Side-chain swaps in a nanobody designed against a PemK/MazF family toxin

The target is a type II toxin-antitoxin system PemK/MazF family toxin from Hymenobacter sp. CCM 8763.

Target sequence: MVVGTLVRSPVPDTTPPKFKFWVIIGFADEGAEMGVVYLNTQPNAFIQRNPVLAALQMPVRHDARNLVDYDCYADCTELKRKSTAAIQQQLADEPAFVRGILEPAELAVLQAALRTSPKISPRDKKRFGIW

Starting nanobody, numbered sequentially along the chain: QVQLQESGGGLVQAGGSLKLSCTASGLTSSLKRMGWFRQIARKKREFVASILVIVGYTNYLDSVKGRFIISRDDAKNTLYLQMNSLKPEDTAVYYCAASTKVKGYSNPEKYDYWGQGTQVTVSS

All structures and binding effects described here come from computation rather than measurement.

The first candidate carries K32E+Y57F, and predicted affinity falls sharply. In the starting binder, K32 of CDR1 lies against target Q88 and hydrogen-bonds to it through the backbone, while Y57 of CDR2 covers target F27, E30 and G31. The swaps reverse a charge and remove a hydroxyl, but with no reliable pose, neither can be singled out.

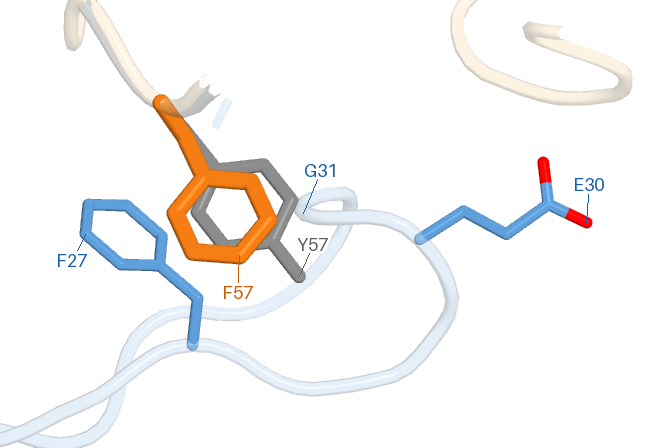
Y57F overlaid on the earlier pose near target F27, E30 and G31, with the old side chain gray, the new one orange and target residues blue. Only one of the repeated predictions is pictured each time, with dashes for its possible hydrogen bonds; the discussion ignores those that don't recur across predictions.

K103I+Y105W, in CDR3, is predicted to bind far worse. Binder K103 forms a salt bridge with target D29 and touches E30 and A32, and binder Y105 rests on target E30. Isoleucine cannot pair with an acid and tryptophan adds bulk, so either might disturb the fit to this acidic loop. The candidate's placement is uncertain.

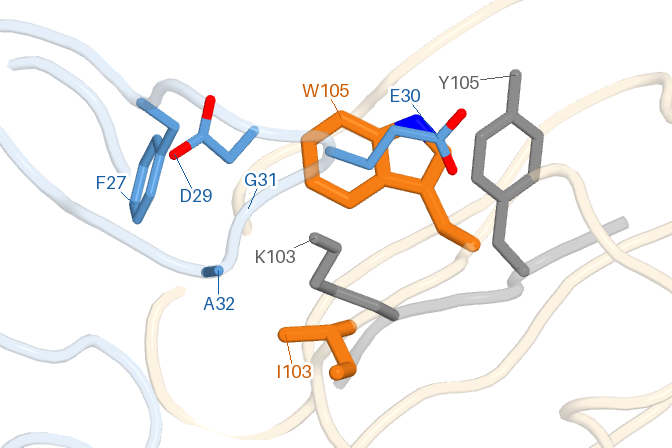
K103I+Y105W with target F27, D29, E30, G31 and A32.

V55M alone is predicted to be severely damaging. Binder V55, in CDR2, nestles among target F27, M34, T84 and Q88 and makes a backbone hydrogen bond with target M1. Methionine is also hydrophobic but is longer and unbranched, which suggests that shape matters here, although no dependable pose is available to confirm it.

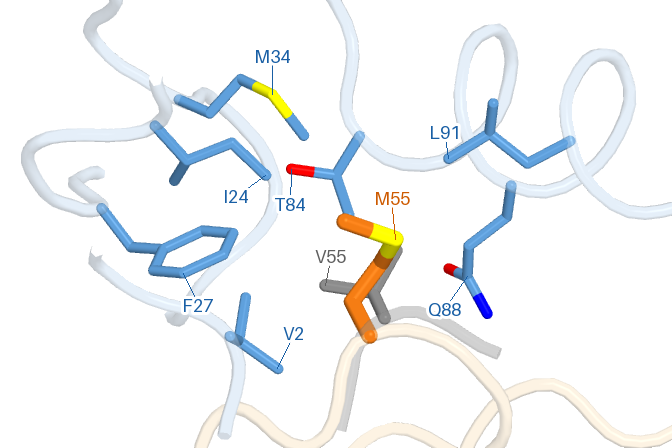
V55M with target V2, I24, F27, M34, T84, Q88 and L91.

With R33M+G56S, predicted affinity drops steeply. Binder R33 donates a hydrogen bond to the backbone of target E30, which methionine cannot do. Binder G56 only grazes target M1, but serine could restrict a CDR2 turn that glycine leaves flexible. The complex is too uncertain to separate these possibilities.

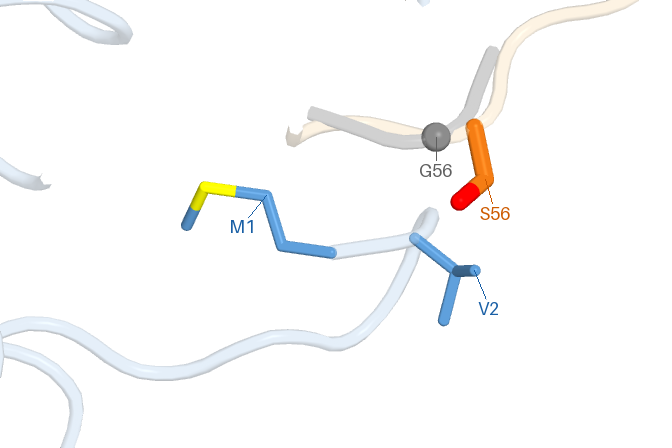
G56S beside target M1 and V2.

V55K+Y57F is predicted to be very harmful and yields no credible pose. Lysine brings a charge to the binder position that faces target F27 and M34, probably a costly place to bury one. Y57F again removes the hydroxyl near target E30, and again its own effect is hidden by a second swap.

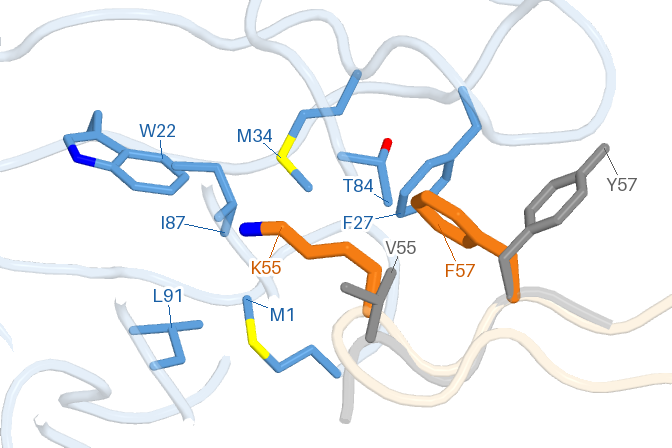
V55K+Y57F overlaid on the earlier pose, with target M1, W22, F27, M34, T84, I87 and L91.

Predicted affinity falls heavily for I54V+Y57I. Binder I54, in CDR2, leans on L91 and A92 of the target helix, and valine would offer them less surface. Isoleucine at binder position 57 replaces the ring over target F27 with a branched group. Without a trustworthy pose, the cause stays open.

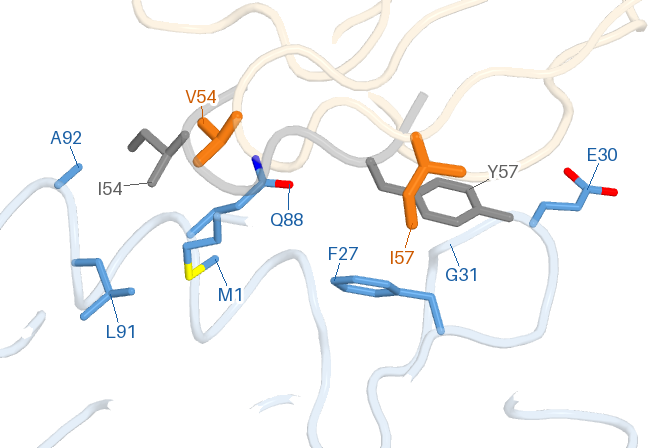
I54V+Y57I with target M1, F27, E30, G31, Q88, L91 and A92.

R33Q+Y105K is predicted to bind much worse. Both binder positions originally touch target E30. Glutamine may be too short to keep the arginine's hydrogen bond, and a lysine added near the acidic loop does not rescue the pair. This candidate also lacks a well-defined placement.

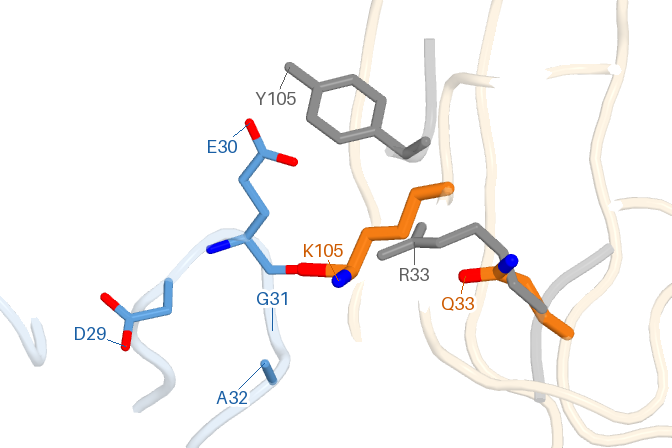
R33Q+Y105K with target D29, E30, G31 and A32.

I54F is predicted to be advantageous. Binder F54 keeps the backbone hydrogen bond with target M1 and the packing on L91 and A92, and now reaches Q88 as well. The broader ring plausibly covers more of the helix face. Binder K32 also gains contact with target A85, and binder G56 a backbone hydrogen bond with target M1. This candidate becomes the running best.

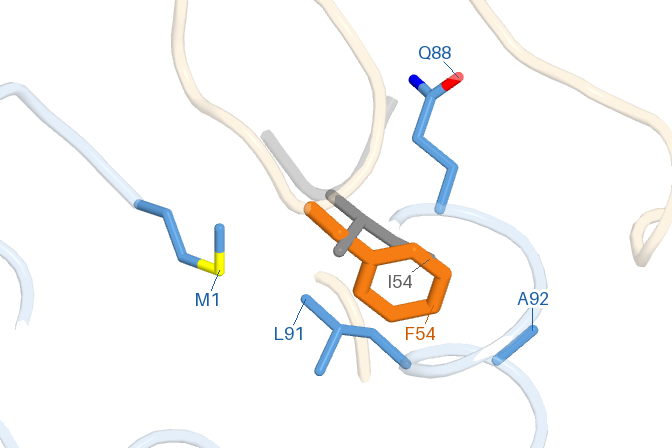
I54F with target M1, Q88, L91 and A92.

Predicted affinity rises with Y57G+K103P. Both swaps surrender contacts: binder G57 merely brushes target F27, and binder P103 loses the salt bridge to target D29. However, CDR2 settles differently. Binder L52 moves from target G31 to F27, and binder V55 gains packing on target I24 and a backbone hydrogen bond to T5, while binder F54 and G56 release their bonds with target M1. Removing the tyrosine may let the loop sit closer to the target strands, though neither swap is tested alone. Both are carried into the running best.

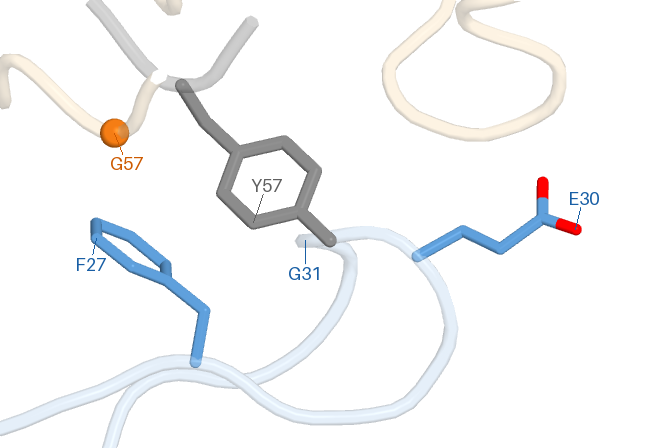
Y57G with target F27, E30 and G31.

K32R is predicted to be tolerated, with little change in binding. Binder R32 keeps the packing and backbone hydrogen bond at target Q88 but loses the contact with A85. The two long, basic side chains appear roughly interchangeable here, and the running best retains lysine.

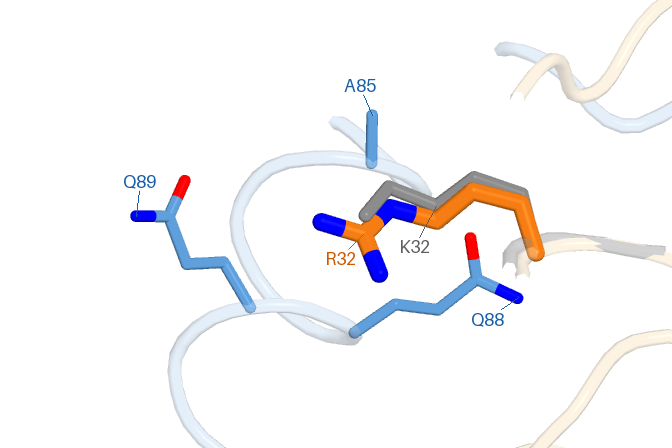
K32R with target A85, Q88 and Q89.

F54Y is predicted to be harmless but brings no gain. Either ring at this binder position lies on target L91 and A92, and the added hydroxyl finds no target partner, so the ring itself probably does the work. Phenylalanine stays.

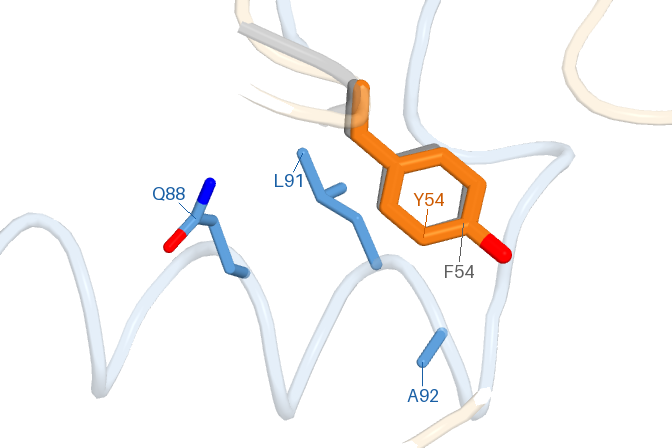
F54Y with target Q88, L91 and A92.

For K32Y+F54I, predicted affinity falls a long way and the pose becomes unreliable. Returning to isoleucine gives up the ring that was predicted to help against target L91 and A92. Tyrosine also puts a rigid, neutral group where a flexible lysine lay along target A85 and Q88. Both may contribute.

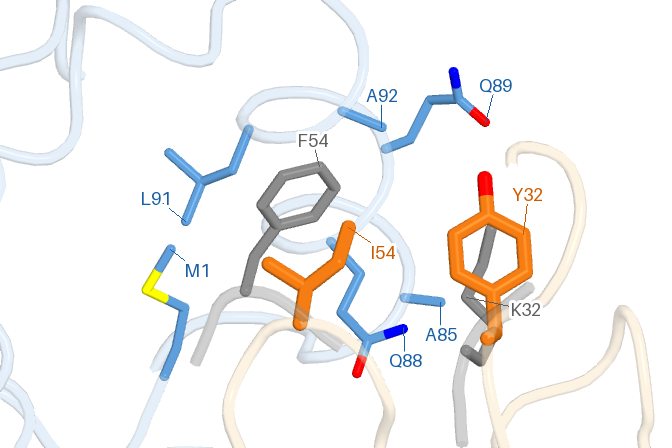
K32Y+F54I with target M1, A85, Q88, Q89, L91 and A92.

K32R+P103K is predicted to bind better. Restored binder K103 regains the salt bridge with target D29 and the packing on E30 and A32. Binder R32 holds target Q88 and, while leaving A85, adds a hydrogen bond to Q89. Binder T58 makes a new backbone hydrogen bond with target M1, on which framework residue Y60 now rests. Since K32R alone changed little, the lysine is the likelier source of the gain, though the two may cooperate. The running best takes both swaps and keeps F54 and G57.

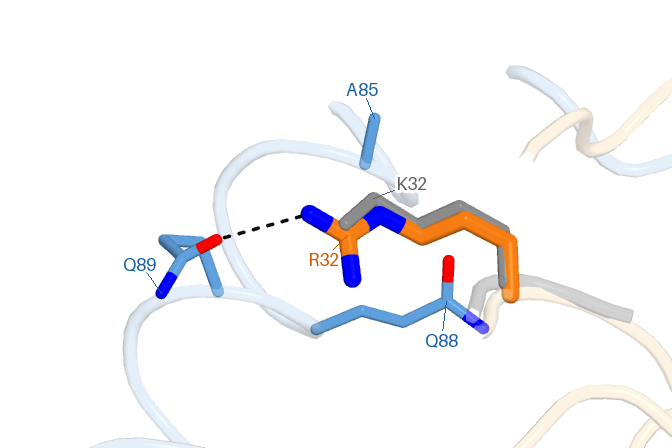
K32R near target A85, Q88 and Q89.

G56E+T58S is predicted to be strongly damaging. Binder E56 touches more of the target than glycine did, packing on V2 and F27 and hydrogen-bonding to the backbones of M1 and V3. Yet binder S58 loses threonine's bond with target M1, binder L52 leaves target F27, and binder V55 leaves target T5 and I24. The new contacts seem to come at the cost of the loop's seating on the strands.

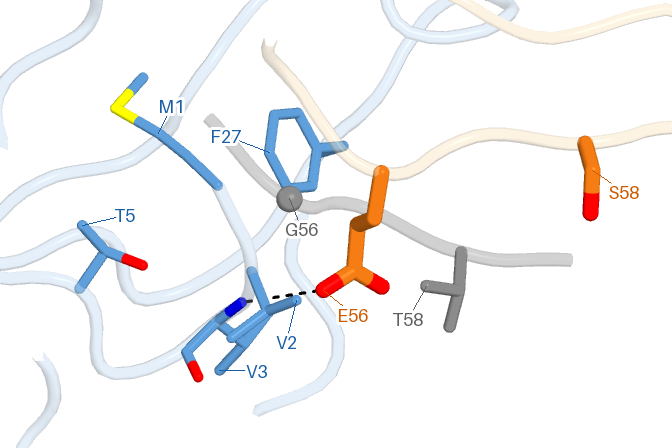
G56E+T58S with target M1, V2, V3, T5 and F27.

Predicted affinity declines sharply with R32S+V102M. Serine is probably too short to match binder R32's reach to target Q89. Binder V102, in CDR3, fits between target G31 and A32 on one side and T84 and A85 on the other, where methionine may be too long. No convincing pose emerges to test either idea.

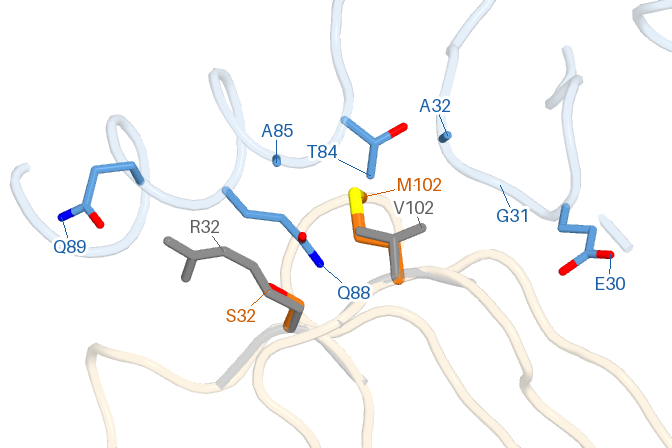
R32S+V102M overlaid on the earlier pose, with target E30, G31, A32, T84, A85, Q88 and Q89.

V55F+T58W is predicted to be highly harmful. Binder F55 keeps target I24, F27 and M34 and extends to V2, T84, I87, Q88 and L91, but its backbone hydrogen bond shifts from target T5 to V2. Binder W58 packs on target M1 instead of bonding to its backbone, and binder Y60 loses that residue. The larger side chains may displace CDR2, so wider contact need not mean a better fit.

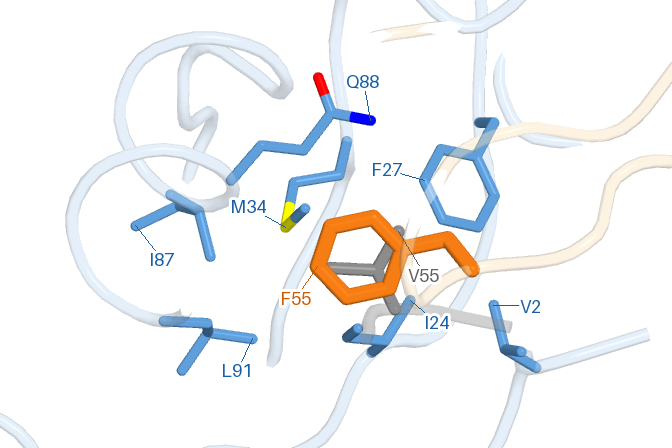
V55F with target V2, I24, F27, M34, I87, Q88 and L91.

L52V+G57Y is predicted to bind far worse. The shorter binder V52 no longer packs on target F27, and the returning binder Y57 lies on target E30 and G31. Binder F54 regains its backbone bond with target M1 but loses L91, and binder V55 loses target T5 and I24. This partly reverses the rearrangement seen with Y57G+K103P and is consistent with tyrosine obstructing it, although L52V may be responsible too.

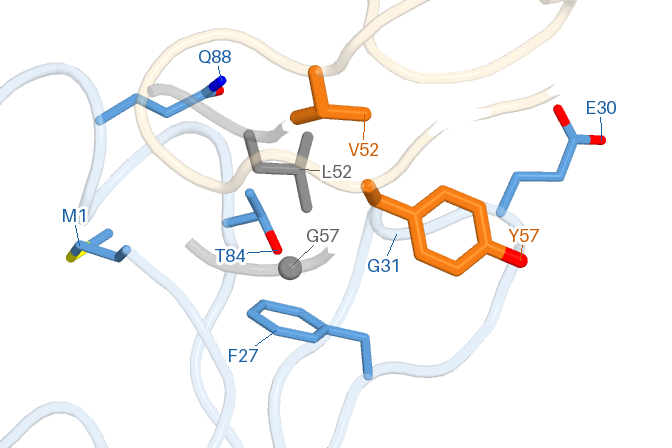
L52V+G57Y with target M1, F27, E30, G31, T84 and Q88.

The best design overall carries K32R+I54F+Y57G relative to the start. It is predicted to bind far better than the starting nanobody, and its interface is modelled with confidence.

Final sequence: QVQLQESGGGLVQAGGSLKLSCTASGLTSSLRRMGWFRQIARKKREFVASILVFVGGTNYLDSVKGRFIISRDDAKNTLYLQMNSLKPEDTAVYYCAASTKVKGYSNPEKYDYWGQGTQVTVSS

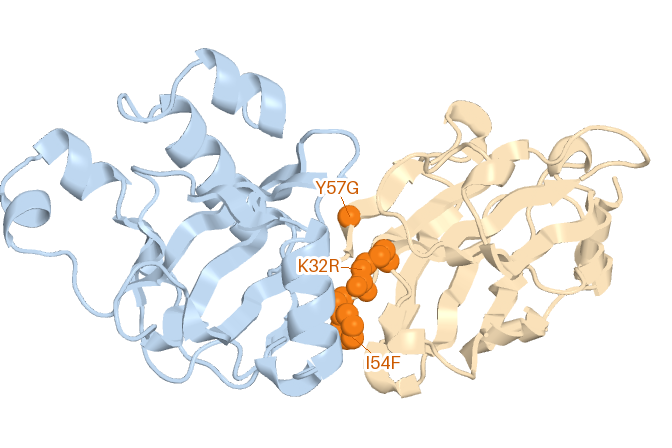
The whole final complex, with the target pale blue, the binder pale orange and side chains that differ from the start as orange spheres.

The predictions favor a binder that engages the target's strands, helix and acidic loop together. On the strands, they favor compact, hydrophobic V55 against target I24, F27 and M34 with its backbone bonded to T5, and binder L52 on target F27. Glycines at binder positions 56 and 57 appear to allow this seating, while binder T58 and Y60 hold target M1. On the helix, they favor phenylalanine or tyrosine at binder position 54 over target L91 and A92, and a long basic residue at binder position 32 beside target Q88, which the backbone of binder V53 also bonds. At the acidic loop, they favor binder K103 paired with target D29, binder R33 and G104 hydrogen-bonded to target E30, and a small hydrophobic V102 between loop and helix.

The predictions argue against larger or charged side chains at binder position 55, filling in the CDR2 glycines, and removing the basic residues at binder positions 32 and 33. Of these cautions, only V55M rests on a swap tested alone. Extra contacts are not favored when they pull CDR2 away from its seat on the target strands.